The target is an ATPase from Caulobacterales, or possibly one domain of it. Its binding site is a patch rich in methionines and aromatic residues, formed by a helix, neighbouring strands and loops, with several acidic side chains nearby.

Target sequence: MRQSDQPERATYATTVQRKSEREVTVSRTFEGPVRAVFDAWTRPELFKLWWAPKSMGAVLSGCEIDARTGGGYRITFGAGAESATFFGKYLEVTPPSRLVWTNEESADGPVTTVTFEDRGAQTLLVLSELHPAEPPAEAVEGMQVMMSEQFAQLDDLLASLPEPT

The starting design is a 66-residue minibinder: MKKKFKSIKEFKKAVKRLKKTKDKKELEELDKVISEELKNVKYFSKYRQFLHVLLYAVRKLLKKLK

Computed backbone of the complex, before any changes:
């Protein structure tokens, strides 16, 4: 019976919760079937349309995703010497319900799990990051701020996709 | 003095304001602050990703000002 979105914000609230000392979770409901949401996370041509916060004028310059157990991903932001690349491996890909990947930019990067729960015309997404150390409050607050924008952009993408009925 | 943190929210607000005011000195200071935070944060990949997004926006603005 909890809350729902205010009209001025994303349709659904993005809820960030410290689940344990090293685990932070983010949950958010999306309008759309579970396959559509899963595809937006796993197909590079879709992922690149919603991930980068548009308010910052940001666009991914590279987006390689091989969403298979044992596959990898590499996203690149910026250009030349100023570019930043984030990459890792998929430890598990179970379409359409579950992804597990590593962040290998550092030796002890977090492990991220995303689940997609089928709610009919809606999908409940839960993202969990298991960190090697306790994340500071600034990191947790940053997830709330920036992922709320990313997920609002994902709403827009999902609404724009053609869907056979 | 070691960590004059501004939150991601505050960095985002500063970038949005500086897109209008285009104050080069403030942009250079913001670049410095975000860059230092990136050096201090090695393990929190979402946080690092967001700092890189903000730094990209700052440097894109600086590039336009030459």

All structures and binding effects described here are computed, and none has been measured. The binder's third helix lies against target Trp51, Phe77, Phe86 and Met146, while its first helix reaches target Met56 and Gly142. Each mutant of the binder is compared with the parent, the best design so far.

Changing phenylalanine 50 to tyrosine and valine 53 to isoleucine is predicted to be harmless. Both third-helix residues grow but lose partners: position 50 gives up target Met147 and Gln150, and position 53 gives up target Trp51 and Met146. Their remaining packing apparently suffices, and the parent is kept.

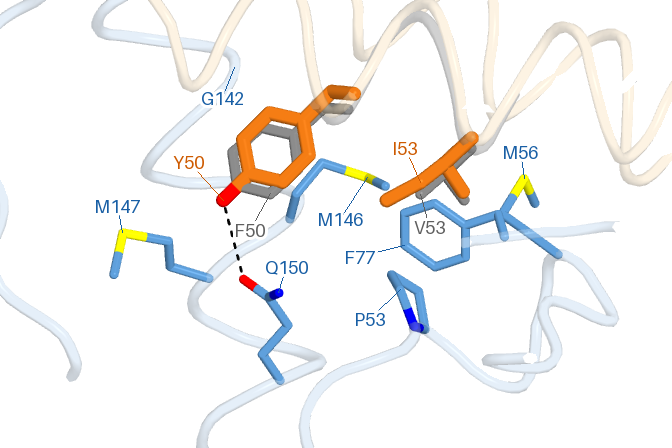
Valine 53 to isoleucine and phenylalanine 50 to tyrosine, with old side chains gray, new ones orange and target residues, including Met56, Phe77 and Met146, blue. These views use one predicted model apiece and draw its polar contacts as dashes; a bond that most other predictions lack is treated as absent in the text.

With tyrosine 43 to leucine and lysine 46 to tryptophan, the mutant ranks about level with the parent. Trp46 reaches target Trp51, Leu127 and Met146, but Leu43, in the loop before the third helix, loses target Asp108. Gain and loss may cancel, and neither mutation is adopted.

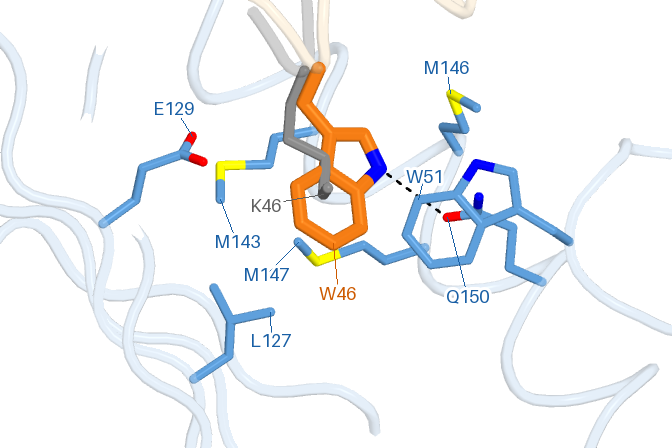
Lysine 46 to tryptophan among target Trp51, Leu127, Met146 and Gln150.

Mutating glutamate 37 to leucine and lysine 46 to isoleucine is predicted to strengthen binding. Lys46 lies against target Glu129, Met143 and Met147; isoleucine keeps these, adds target Trp51 and Met146, and makes a backbone hydrogen bond to Glu129. This largely nonpolar pocket probably suits a hydrocarbon better than a charge. Position 37, in the second helix, makes no lasting target contact, though it may contribute. This mutant becomes the parent.

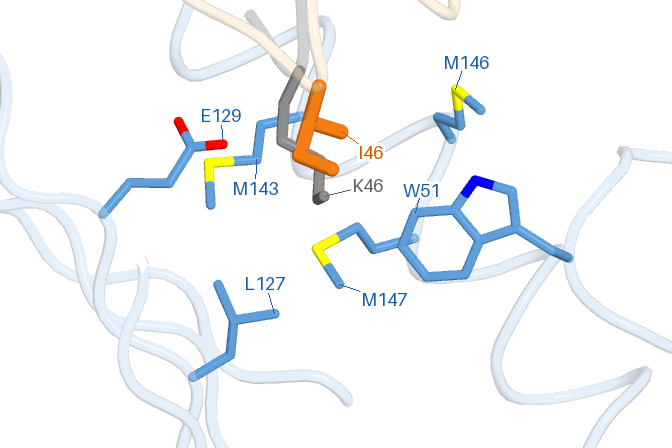
Lysine 46 to isoleucine beside target Trp51, Glu129, Met143 and Met147.

Isoleucine 8 to asparagine with tyrosine 43 to proline is predicted to be very harmful. Asn8 hydrogen-bonds to target Glu141 but gives up isoleucine's packing against Glu138 and Gly142, and Pro43 loses target Asp108. Binder Lys12 and Val15 also leave target Met56, suggesting that the first helix shifts.

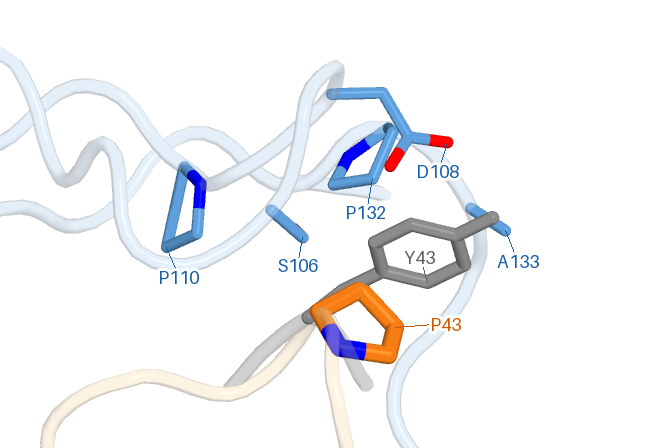
Tyrosine 43 to proline near target Asp108 and Pro132.

The mutant carrying lysine 22 to arginine and arginine 48 to leucine ranks lower. Position 22 stays off the target and position 48 still touches target Phe86, so local contacts do not explain the drop. Farther away, binder Lys12 loses its salt bridge to target Glu149.

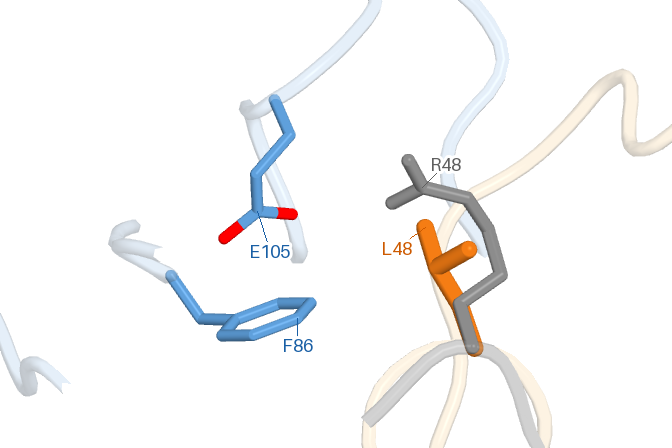
Arginine 48 to leucine with target Phe86 and Glu105.

Pairing methionine 1 to leucine with isoleucine 8 to asparagine is predicted to weaken binding. Position 1 lies outside the interface, while Asn8 retains only target Glu141, and binder Lys12 and Lys16 lose target Met56. A less securely seated first helix is a plausible cause.

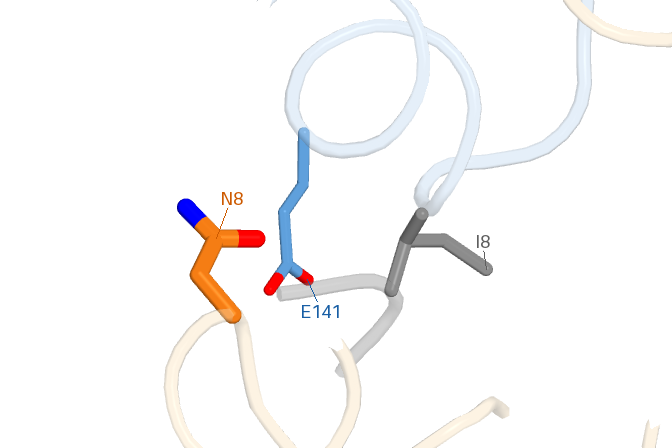
Isoleucine 8 to asparagine beside target Glu141, with the old binder laid onto the new pose.

Changing lysine 16 to isoleucine and lysine 19 to methionine is predicted to be helpful. Position 16 moves from target Met56 to Ser55, while position 19 trades a hydrogen bond to the Ser55 backbone for packing against Met56. Binder Phe50 also gains target Met56. Nonpolar side chains on the first helix seem to suit this target loop, although neither mutation can be credited alone. Both are carried into the new parent.

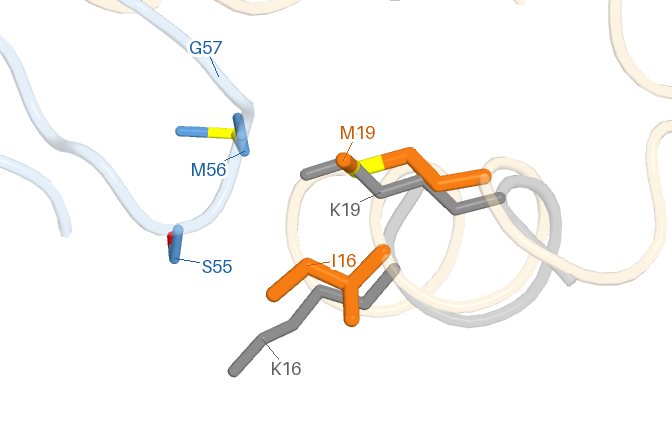
Lysine 19 to methionine and lysine 16 to isoleucine by target Ser55, Met56 and Gly57.

Methionine 1 to leucine with leucine 54 to alanine leaves predicted binding about the same. The short alanine almost loses touch with target Met56, but binder Val15, Met19 and Val53 still cover that residue, which may make the leucine dispensable. The parent stays.

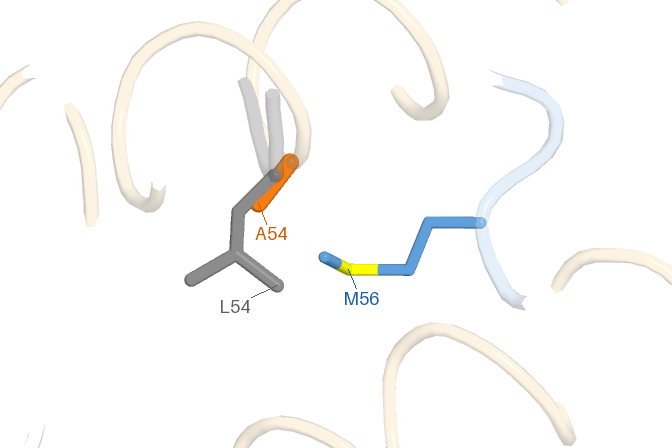
Leucine 54 to alanine next to target Met56.

With tyrosine 43 to proline and phenylalanine 44 to tyrosine, the design is less likely to bind, by the model. Phe44 only grazes target Pro110, whereas Tyr44 lies against target His131, Pro135, Pro136 and Ala139. Pro43 keeps target Asp108 and adds Pro132. These added contacts do not explain the result; the binder loop may be strained.

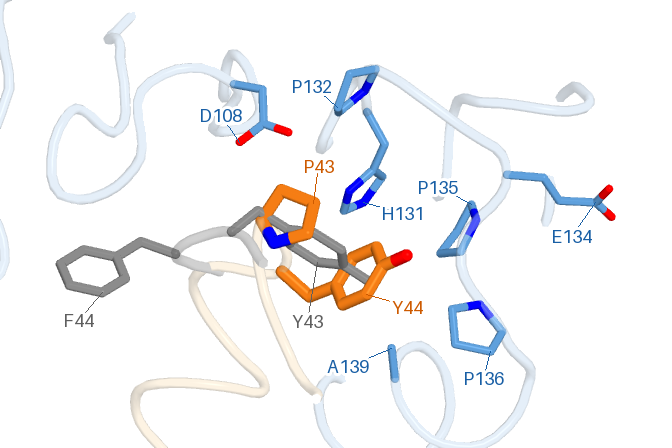
Phenylalanine 44 to tyrosine and tyrosine 43 to proline near target Asp108, His131 and Pro135, with the old binder superimposed on the new pose.

Combining methionine 1 to leucine with tyrosine 43 to proline is predicted to be harmful. Tyrosine's packing against target Asp108 gives way to glancing contacts with Ser106, Asp108 and Pro110. Every Pro43 mutant ranks lower whether or not it holds target Asp108, so proline's restricted backbone is a reasonable suspect.

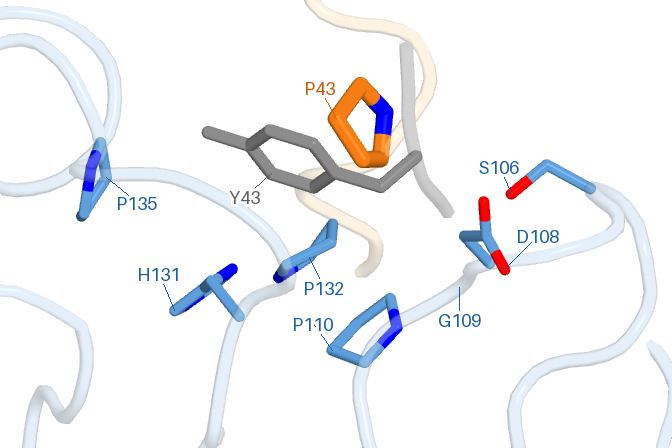
Tyrosine 43 to proline beside target Ser106, Asp108 and Pro110.

Methionine 1 to leucine and isoleucine 8 to asparagine, now made in the current parent, are predicted to be harmless. This time Asn8 keeps target Gly142 and hydrogen-bonds to Glu141 and the Glu138 backbone, perhaps replacing the lost packing. The same mutations can thus behave differently in different parents. They are not adopted.

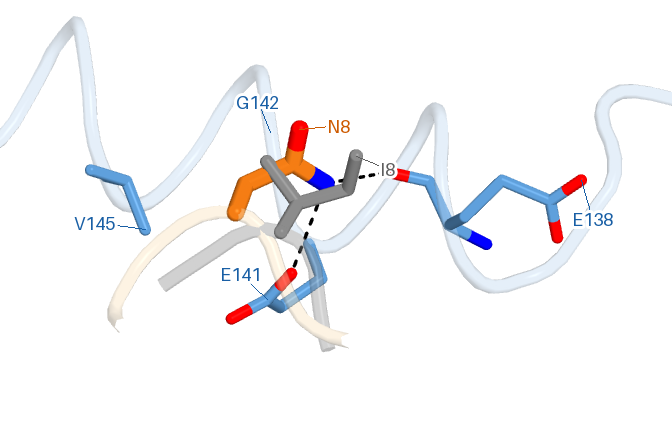
Isoleucine 8 to asparagine with target Glu138, Glu141 and Gly142.

The mutant with isoleucine 8 to asparagine and phenylalanine 44 to tyrosine ranks far lower. Tyr44 gains packing and a hydrogen bond to the target Glu134 backbone, but Asn8 holds only target Glu141, and binder Val15 leaves target Met56. The loop's new contacts may come at the first helix's expense.

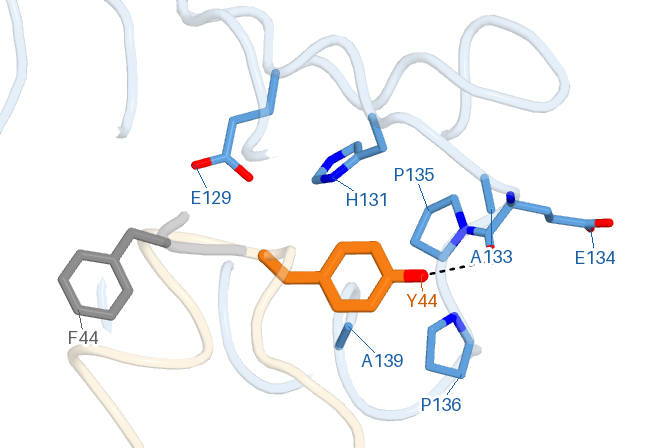
Phenylalanine 44 to tyrosine near target His131, Glu134 and Pro135, with the old binder overlaid on the new pose.

Methionine 1 to leucine with phenylalanine 44 to tyrosine is predicted to weaken binding. Tyr44 again meets target His131, Pro135 and Pro136, while binder Ile8 slides from target Glu138 and Glu141 to Val145 and Met146. Tyr44 ranks lower with every partner tried, suggesting that its extra hydroxyl is poorly accommodated.

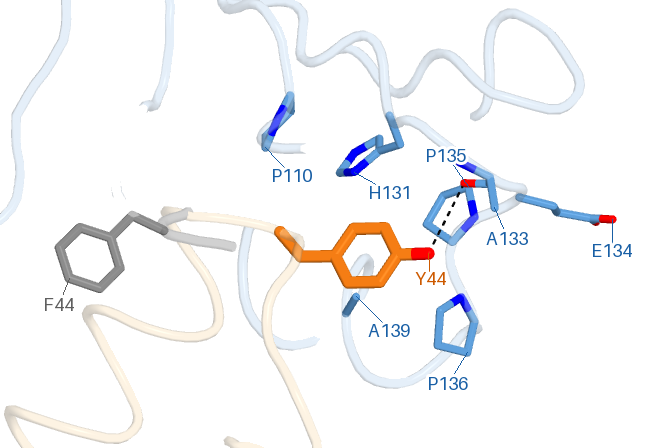
Phenylalanine 44 to tyrosine by target His131, Pro135 and Pro136, with the old binder placed on the new pose.

Changing isoleucine 8 to tyrosine and tyrosine 43 to tryptophan makes the design much less likely to bind, by the model. Tyr8 loses target Glu138 and the backbone hydrogen bond to Glu141, though it gains Val145. Trp43 leaves target Asp108 for Pro132 and Ala133. Either larger side chain may fit poorly.

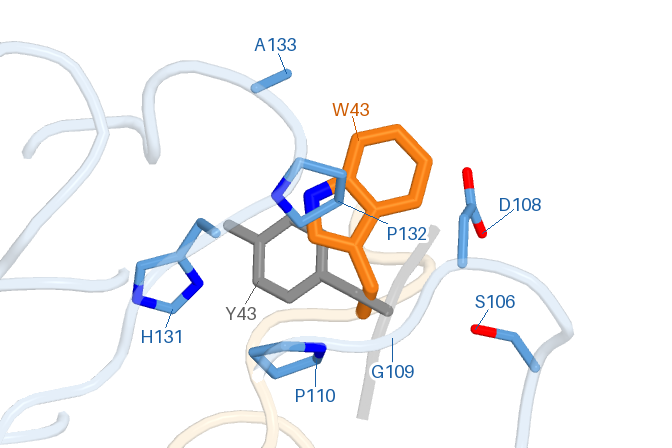
Tyrosine 43 to tryptophan near target Asp108, Pro132 and Ala133.

Methionine 1 to leucine with lysine 3 to glutamate is predicted to be neutral. Neither position holds the target before or after, which probably explains why even a charge reversal is tolerated. The parent is retained.

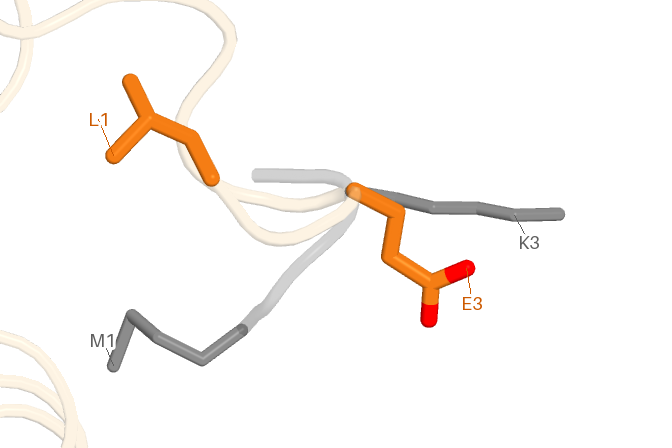
Methionine 1 to leucine and lysine 3 to glutamate, with the old binder laid onto the new pose and no target residue close enough to draw.

Isoleucine 8 to threonine with serine 45 to valine is predicted to weaken binding greatly. Thr8 swaps packing against target Glu138 for a hydrogen bond to its backbone and loses the bond to Glu141. Where Ser45 only brushes the surface, Val45 presses against target Phe86, Asn103 and Pro110. Poorer helix packing or a crowded loop could be responsible.

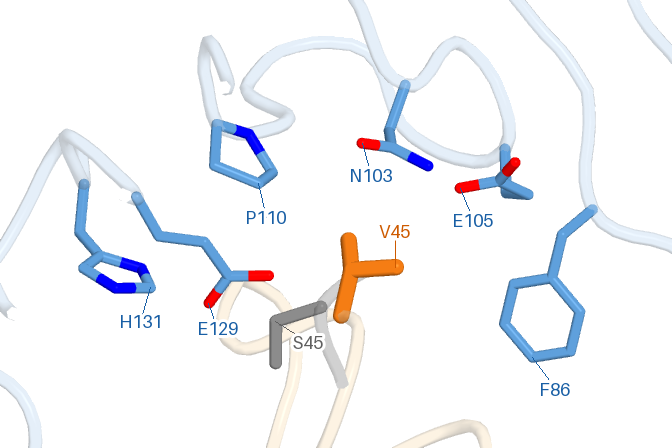
Serine 45 to valine among target Phe86, Asn103 and Pro110.

The best design combines glutamate 37 to leucine, lysine 46 to isoleucine, lysine 16 to isoleucine and lysine 19 to methionine. It ranks far higher than the start, and its interface is predicted with confidence.

Final sequence: MKKKFKSIKEFKKAVIRLMKTKDKKELEELDKVISELLKNVKYFSIYRQFLHVLLYAVRKLLKKLK

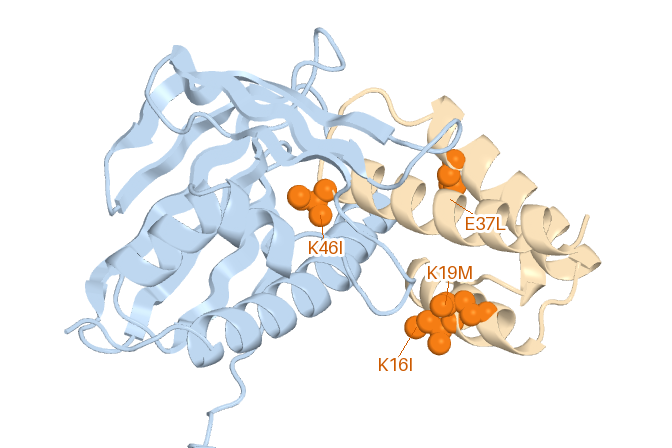
The final complex, with the target pale blue, the binder pale orange and side chains that differ from the start as orange spheres.

The predictions favor nonpolar side chains in place of lysines facing the target's methionines: binder Ile46 in the pocket of target Trp51, Met143, Met146 and Met147, and binder Ile16 and Met19 against target Ser55 and Met56. Binder Phe50 and Val53 supply central hydrophobic packing and tolerate conservative changes. Polar links complete the modelled interface, from binder Gln49 to target Trp51, binder Lys12 to target Glu149, and binder Arg59 to target Glu82.

The predictions also favor keeping binder Ile8 against the target helix, along with binder Arg48 and the loop of Tyr43, Phe44 and Ser45. Although the evidence comes from paired mutations, it argues against proline or tryptophan at 43, tyrosine at 44, valine at 45 and, in most settings, polar or bulky residues at 8. Extra loop contacts bring no predicted benefit in these mutants, and most lower-ranking designs loosen the first helix's contact with target Met56.